# Reading the interface of a minibinder for TSR2

The starting design is an 80-residue minibinder that lays its third strand alongside a strand of its target, the pre-rRNA-processing protein TSR2 homolog from Schistosomatidae. Nothing here is measured: the structures are computed, and each effect on binding reflects a model's assessment of the predicted interface.

Target sequence: MDLFNLYTKKILDSWTALRLGLNQESGGPNTQQKVGLLYEHLPQVILKSKHEDEISDFLEDYLDDELNIICEDNSHEEVARLIYEGLLLFRNKNTHELQDKIDKLTTGCNLNQCLPQDQTTDADDLTCSESDSGSEEDIDME

Starting design: QPSFVLELEHVRYNGREYSILYVKGLRRLLAALSGSSSSSSDHEPLIIILPRDVTSEEELMRIIMRYVRRKLRKLRRRRQ

The binder's Ile47 and Ile49 make backbone hydrogen bonds with target Asn68, Ile70, Glu72 and Asp73. Its second helix presents lysines and arginines to an acidic patch formed by target Asp61, Asp64 and Asp65, while two tyrosines on its first two strands meet target Thr16.

Each candidate mutates the running best, initially this design, and is compared with it. Target residues are always marked as such, and all others belong to the binder.

## 1. Ile49Gln+Arg70Lys

Q: On the third strand, Ile49 rests against target Ala17, Leu20, Ile69 and Asp73. On the second helix, Arg70 forms a salt bridge with target Asp64. What does Ile49Gln+Arg70Lys do?

A: It is predicted to diminish binding and is set aside. In a shifted pose, Gln49 keeps the backbone pairing and hydrogen-bonds to target Asp73 but leaves the three nonpolar residues, while Lys70 turns to target Glu60. Lost hydrophobic packing is a plausible cause, though the two mutations cannot be separated.

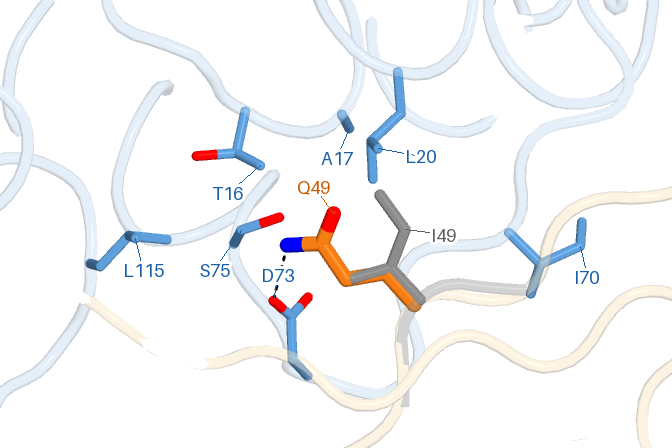
Ile49Gln near target Ala17, Leu20 and Asp73, with the old side chain gray, the new one orange and target residues blue. These views use one predicted model apiece and draw its polar contacts as dashes; the text follows the consensus of the predictions, so the two can differ.

## 2. Gln1Pro+Lys71Arg

Q: Gln1 has no lasting contact with the target, while Lys71, on the second helix, bridges target Asp64 and Asp65. How does Gln1Pro+Lys71Arg fare?

A: Predicted affinity increases, and this becomes the running best. The pose shifts, Pro1 finds no steady partner, Arg71 bridges only target Asp65, and Ile49 loses touch with target Ile69. These contacts do not explain the gain, and this candidate alone cannot assign the credit.

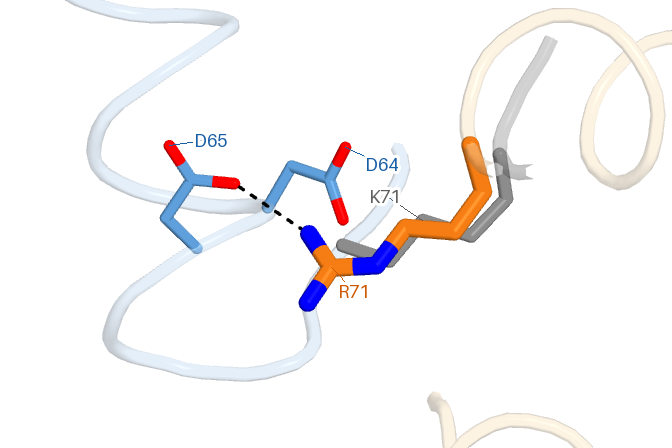
Lys71Arg beside target Asp64 and Asp65.

## 3. Tyr13Glu+Tyr18Lys

Q: Tyr13, on the first strand, lies against target Thr16 and Arg19. Tyr18, on the second, touches and hydrogen-bonds to that threonine. What follows from Tyr13Glu+Tyr18Lys?

A: Predicted affinity holds about level, so the tyrosines stay. Both new residues touch target Thr16, with Glu13 bridging target Arg19 and Lys18 bridging target Asp73. Elsewhere, Ser41 and Arg78 lose their bonds to the target. Those losses, or the cost of stripping water from charges, may offset the new pairs.

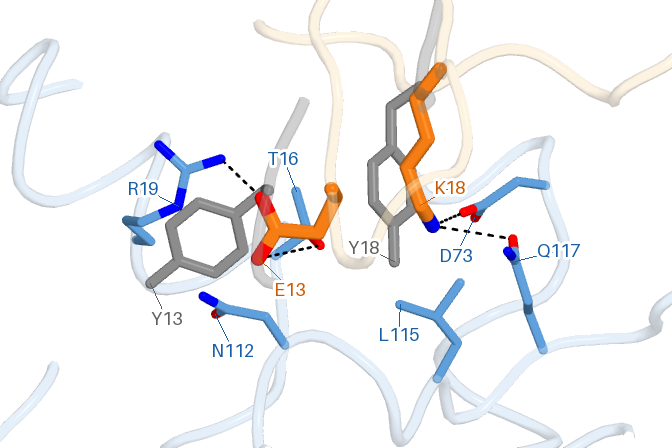
Tyr13Glu+Tyr18Lys around target Thr16, Arg19 and Asp73.

## 4. Pro45Ala+Ile63Val

Q: Loop residue Pro45 grazes target Asn68, and Ile63, on the second helix, leans on target Glu72. What should we expect of Pro45Ala+Ile63Val?

A: Binding is predicted to stay much the same, and neither mutation is kept. Ala45 remains peripheral and Val63 still reaches target Glu72, while the pose shifts and packing around positions 49 to 51 rearranges. The smaller valine appears sufficient for this contact.

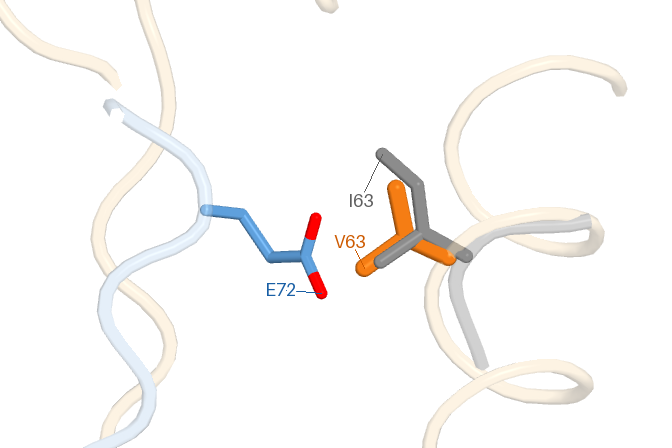
Ile63Val next to target Glu72.

## 5. Arg78Met

Q: Near the end of the second helix, Arg78 pairs with target Asp65. What happens when Arg78Met removes its charge?

A: Predicted affinity is essentially unchanged, and the running best stands. Met78 has no stable contact in the shifted pose. The lost bridge is probably dispensable because Arg71 and Lys74 engage the same aspartate.

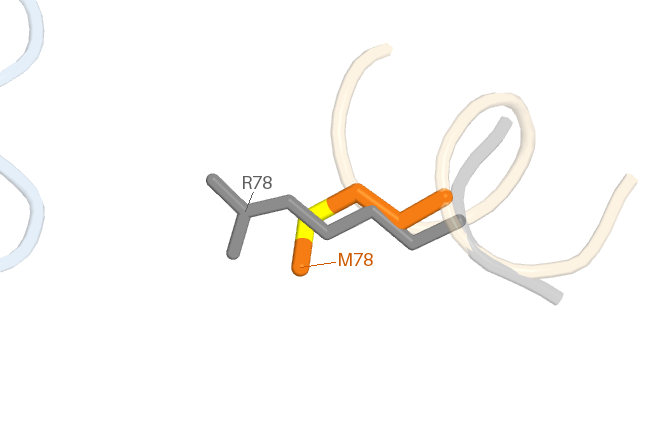
Arg78Met, with no target residue near enough to draw.

## 6. Ser41Glu

Q: Ser41, in a loop, hydrogen-bonds through its backbone to target Asn68. How does Ser41Glu affect the design?

A: It is predicted to leave binding about the same and is not adopted. Glu41 keeps the backbone bond, touches target Gly27 and bridges target Lys34, but also sits near target Glu66. Attraction and repulsion may roughly cancel.

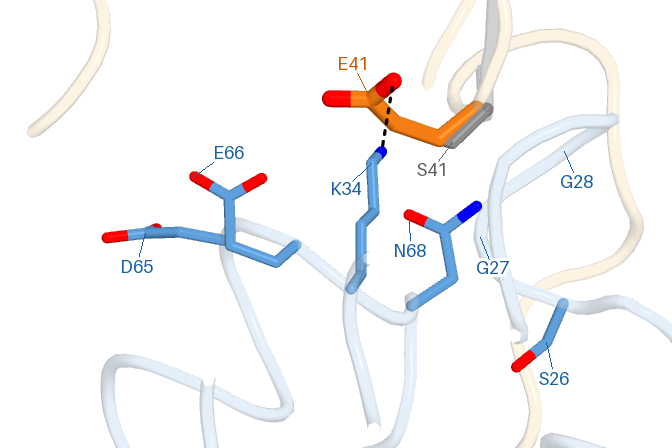
Ser41Glu among target Gly27, Lys34, Glu66 and Asn68.

## 7. Arg71Lys

Q: Arg71 bridges target Asp65. What if Arg71Lys restores the original residue while Pro1 stays?

A: Predicted affinity decreases, so Arg71 is retained, and the comparison points to it as the useful mutation in candidate 2. Lys71 bridges both target Asp64 and Asp65, but the pose moves and Arg27 and Ser41 each lose a hydrogen bond. Arginine's broader charged group may support a better overall fit.

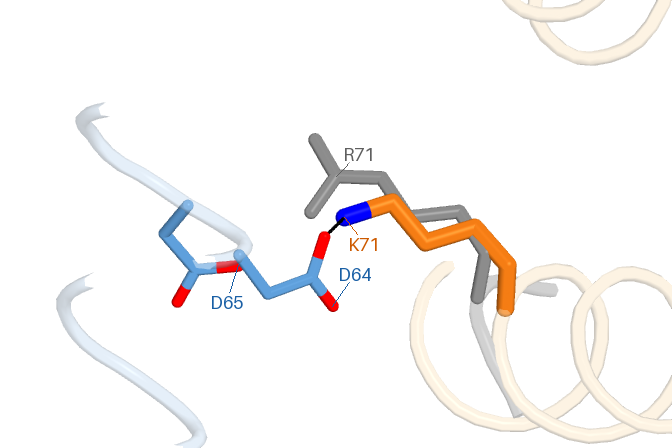
Arg71Lys facing target Asp64 and Asp65.

## 8. Leu50Arg

Q: Just past the third strand, Leu50 only brushes target Glu72 and Asp73. What does Leu50Arg do beside these acids?

A: The mutation is predicted to diminish binding and is dropped. Arg50 lies against target Asp73 without forming a salt bridge. The binder shifts, gaining backbone bonds to target Asn68 but losing Arg27's links to target Asp64, a trade that may account for the decline.

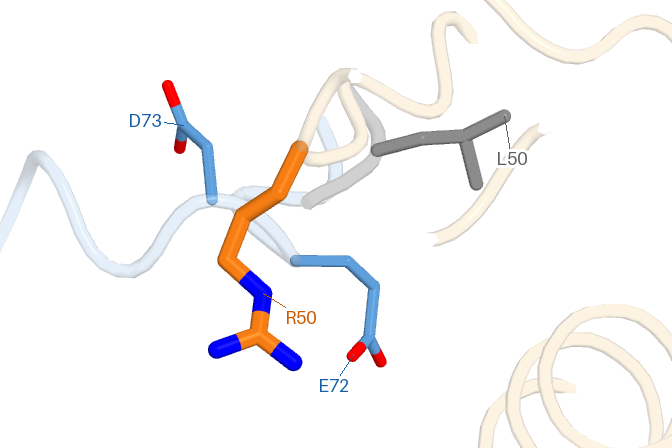
Leu50Arg beside target Glu72 and Asp73.

## 9. Ile47Trp+Leu50Lys

Q: Ile47 pairs with the target strand and nestles against target Gln24 and Ser26, while Leu50 skims target Glu72 and Asp73. Where does Ile47Trp+Leu50Lys lead?

A: Predicted affinity stays about where it was, and the pair is not kept. Trp47 preserves the backbone pairing and packing and adds target Ile69, while Lys50 hardly engages and some packing elsewhere is lost. Position 47 seems to have room for bulk, and a positive charge at 50 is apparently not always costly.

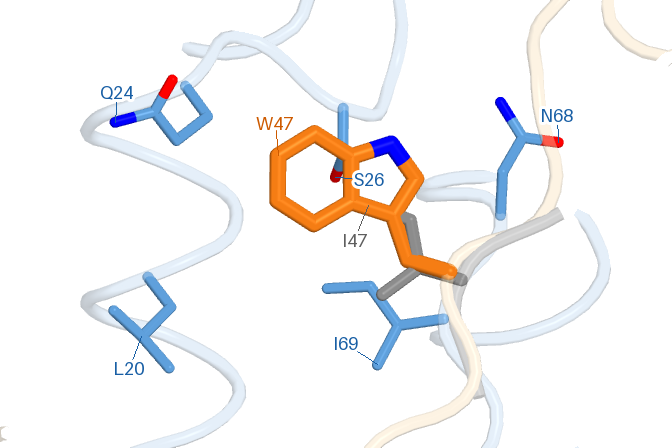
Ile47Trp among target Gln24, Ser26, Asn68 and Ile69.

## 10. Ser41His

Q: Ser41 offers just its backbone bond to target Asn68. What comes of Ser41His?

A: No clear change in binding is predicted, so serine remains. His41 keeps that bond, touches target Gly27 and hydrogen-bonds to target Lys34 and the backbone of target Asp65. Polar contacts from a serine-rich, probably mobile loop may do little more than replace bonds to water.

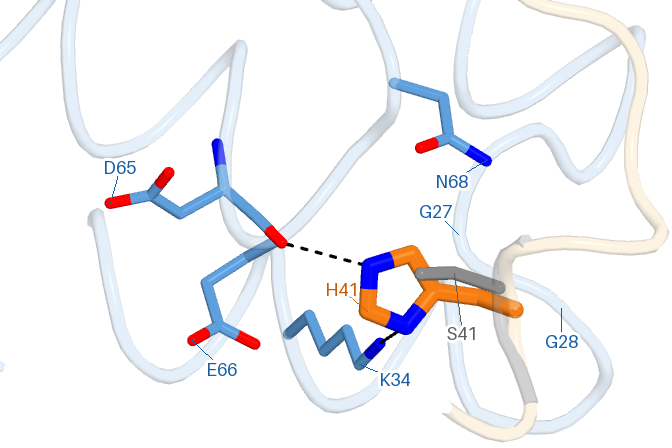
Ser41His near target Gly27, Lys34, Asp65 and Asn68.

## 11. Tyr18His

Q: Tyr18 both touches and hydrogen-bonds to target Thr16. How does the smaller ring of Tyr18His compare?

A: Predicted affinity is about equal, and the running best is unchanged. His18 makes both kinds of contact with target Thr16, suggesting that either polar ring can do this job.

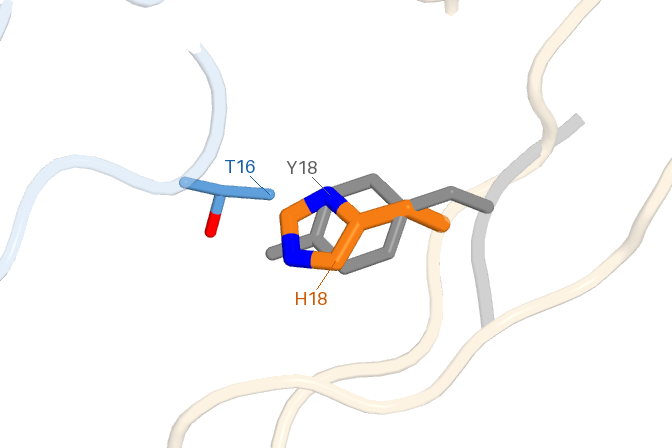
Tyr18His against target Thr16.

## 12. Pro45Glu

Q: Pro45 makes only glancing contact with target Asn68. What is the effect of Pro45Glu?

A: Binding is predicted to hold steady, and the mutation is left behind. Glu45 is just as marginal, although its neighbor Glu44 lets go of target Ser26 and Gly28. As with alanine here, the side chain seems to matter little.

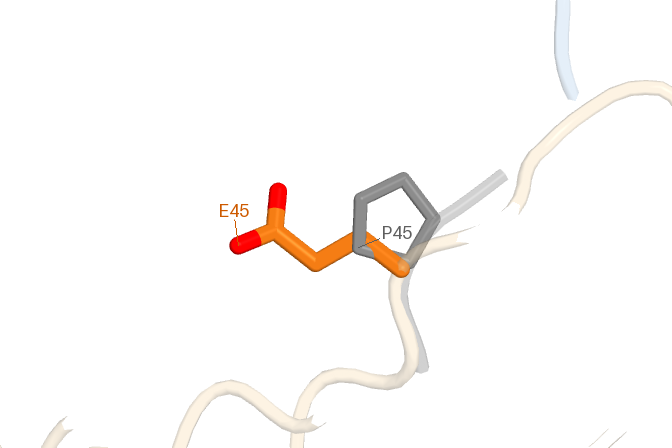
Pro45Glu, with no target residue close enough to show.

## 13. Tyr67Ala

Q: From the second helix, Tyr67 covers target Ile70. What happens with Tyr67Ala?

A: Predicted affinity decreases, and tyrosine stays. Ala67 scarcely reaches target Ile70, Arg27 loses its bonds to target Asp64, and Ser41 loses its bond to target Asn68. The ring probably shields a hydrophobic spot and helps steady the surrounding contacts.

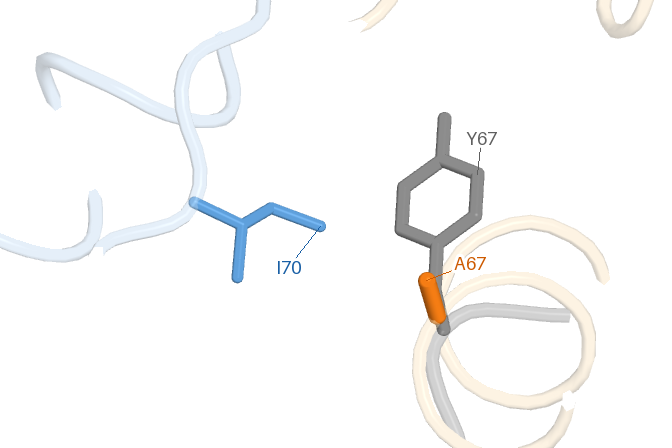
Tyr67Ala opposite target Ile70.

## 14. Pro51Val

Q: Pro51, in the loop after the third strand, sits against target Glu72. How does Pro51Val turn out?

A: It is predicted to diminish binding sharply and is discarded. Val51 only grazes target Glu72 and Asp73. The pose shifts, the loop at Ser41 and Glu44 loses contacts, and Ile48 picks up target Gln24, Ser26 and Asn68, normally partners of Ile47. This suggests that the strand pairing slips by one residue.

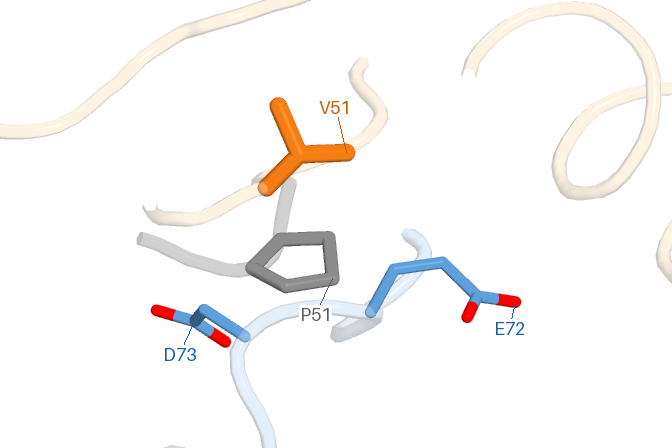
Pro51Val near target Glu72 and Asp73.

## 15. Asn14Gly+Pro51Lys

Q: Loop residue Asn14 lightly touches target Gln113 and Cys114, and Pro51 rests on target Glu72. What about Asn14Gly+Pro51Lys?

A: Predicted affinity shows little change, and neither is carried forward. Gly14 has no steady partner, while Lys51 settles against target Asp73. Proline is thus not indispensable, at least alongside Gly14. A flexible, positive lysine may suit this acidic spot better than a branched valine.

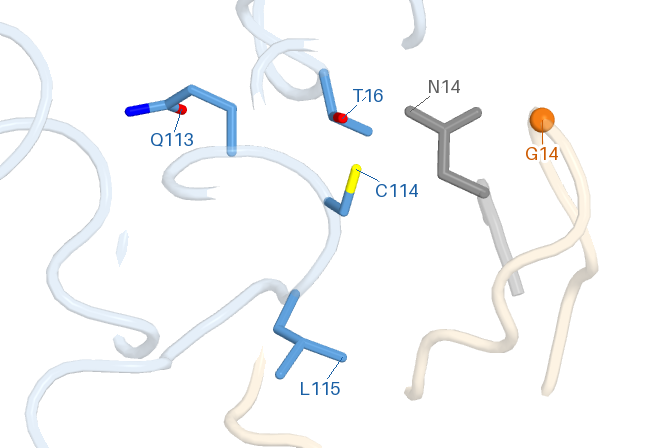
Asn14Gly near target Gln113 and Cys114.

## 16. Arg27Lys

Q: On the first helix, Arg27 bridges target Asp64, hydrogen-bonds to its backbone, and both touches and hydrogen-bonds to target Asn68. What does Arg27Lys bring?

A: It is predicted to boost binding and becomes the running best. Lys27 keeps all those interactions, and in the adjusted pose Tyr67 also presses against target Asp64. The shorter side chain may allow a snugger fit.

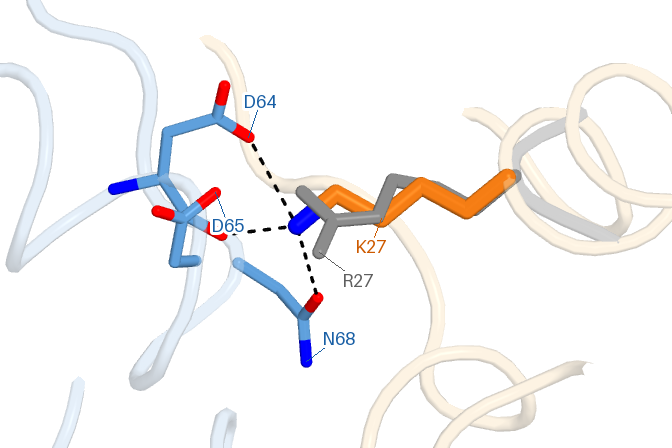
Arg27Lys beside target Asp64, Asp65 and Asn68.

## 17. Lys27Leu

Q: Lys27 now links target Asp64 and Asn68. How does the nonpolar side chain of Lys27Leu fare?

A: Predicted affinity decreases, so lysine is retained. Leu27 still touches target Asn68 but makes neither the salt bridge nor the hydrogen bonds, and Tyr67 loses its packing against target Asp64. This position appears to need a positively charged hydrogen-bond donor.

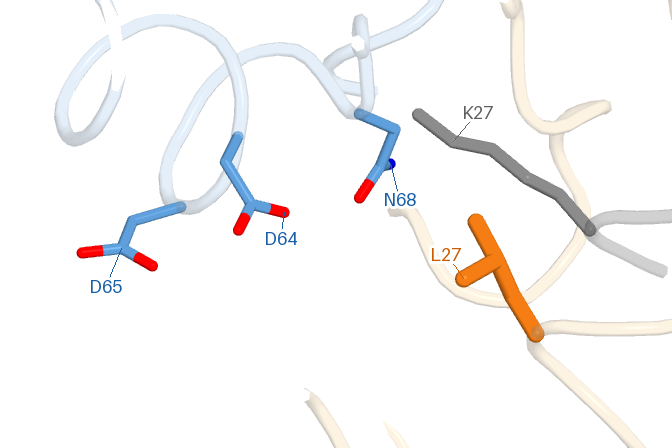
Lys27Leu facing target Asp64, Asp65 and Asn68.

## 18. Tyr67Arg

Q: Tyr67 lies against target Ile70 and Asp64 and hydrogen-bonds to the latter. What does Tyr67Arg do in these acidic surroundings?

A: Predicted affinity decreases steeply, and the mutation is rejected. Arg67 still touches target Ile70 and bridges target Glu60 and Glu72, but the pose shifts, Lys27 releases target Asp64, and Arg71 loses its bridge to target Asp65. The new pairs may pull the binder out of a better arrangement. Together with the alanine result, this argues for the aromatic ring.

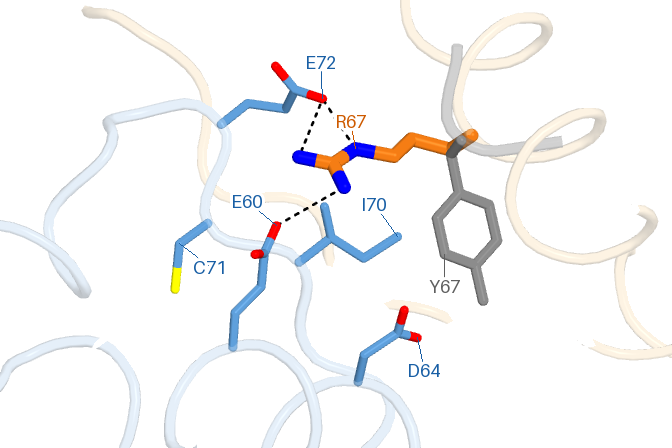
Tyr67Arg among target Glu60, Asp64, Ile70 and Glu72.

## What this target wants from a binder

The overall best is candidate 16, carrying Gln1Pro+Arg27Lys+Lys71Arg. It is predicted to bind better than the starting design, and its interface is modelled with confidence.

Final design: PPSFVLELEHVRYNGREYSILYVKGLKRLLAALSGSSSSSSDHEPLIIILPRDVTSEEELMRIIMRYVRRRLRKLRRRRQ

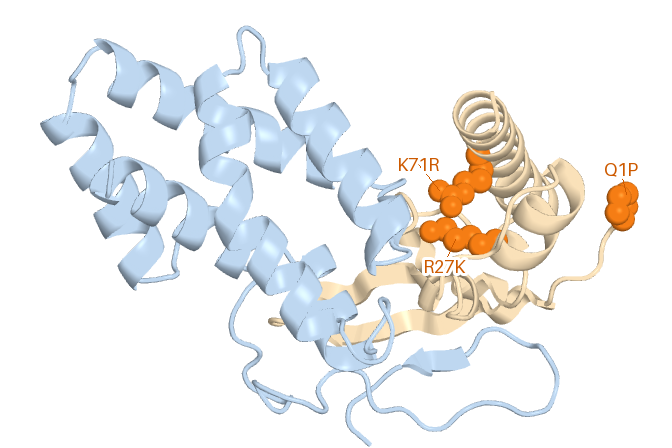
The final complex, with the target pale blue, the binder pale orange and the side chains that differ from the start as orange spheres.

The predictions favor a hydrophobic strand, Leu46 through Ile49, paired in register with target Asn68 through Asp73. Position 49 appears to want a nonpolar side chain for target Ala17 and Leu20, while position 47 accepts tryptophan, though both lessons come from double mutations. Beside that strand, the favored residues are tyrosine at 67 over target Ile70, lysine at 27 for target Asp64 and Asn68, and arginine at 71 for target Asp64 and Asp65.

The predictions disfavor valine at 51 and arginine at 67 most strongly, followed by alanine at 67, leucine at 27 and arginine at 50. The substitutions tried at 13, 14, 18, 41, 45, 63 and 78 make little difference, even when they add salt bridges. Despite the target's acidity, the predictions favor preserving the strand register and position 27's hold on target Asp64 over simply adding positive charge.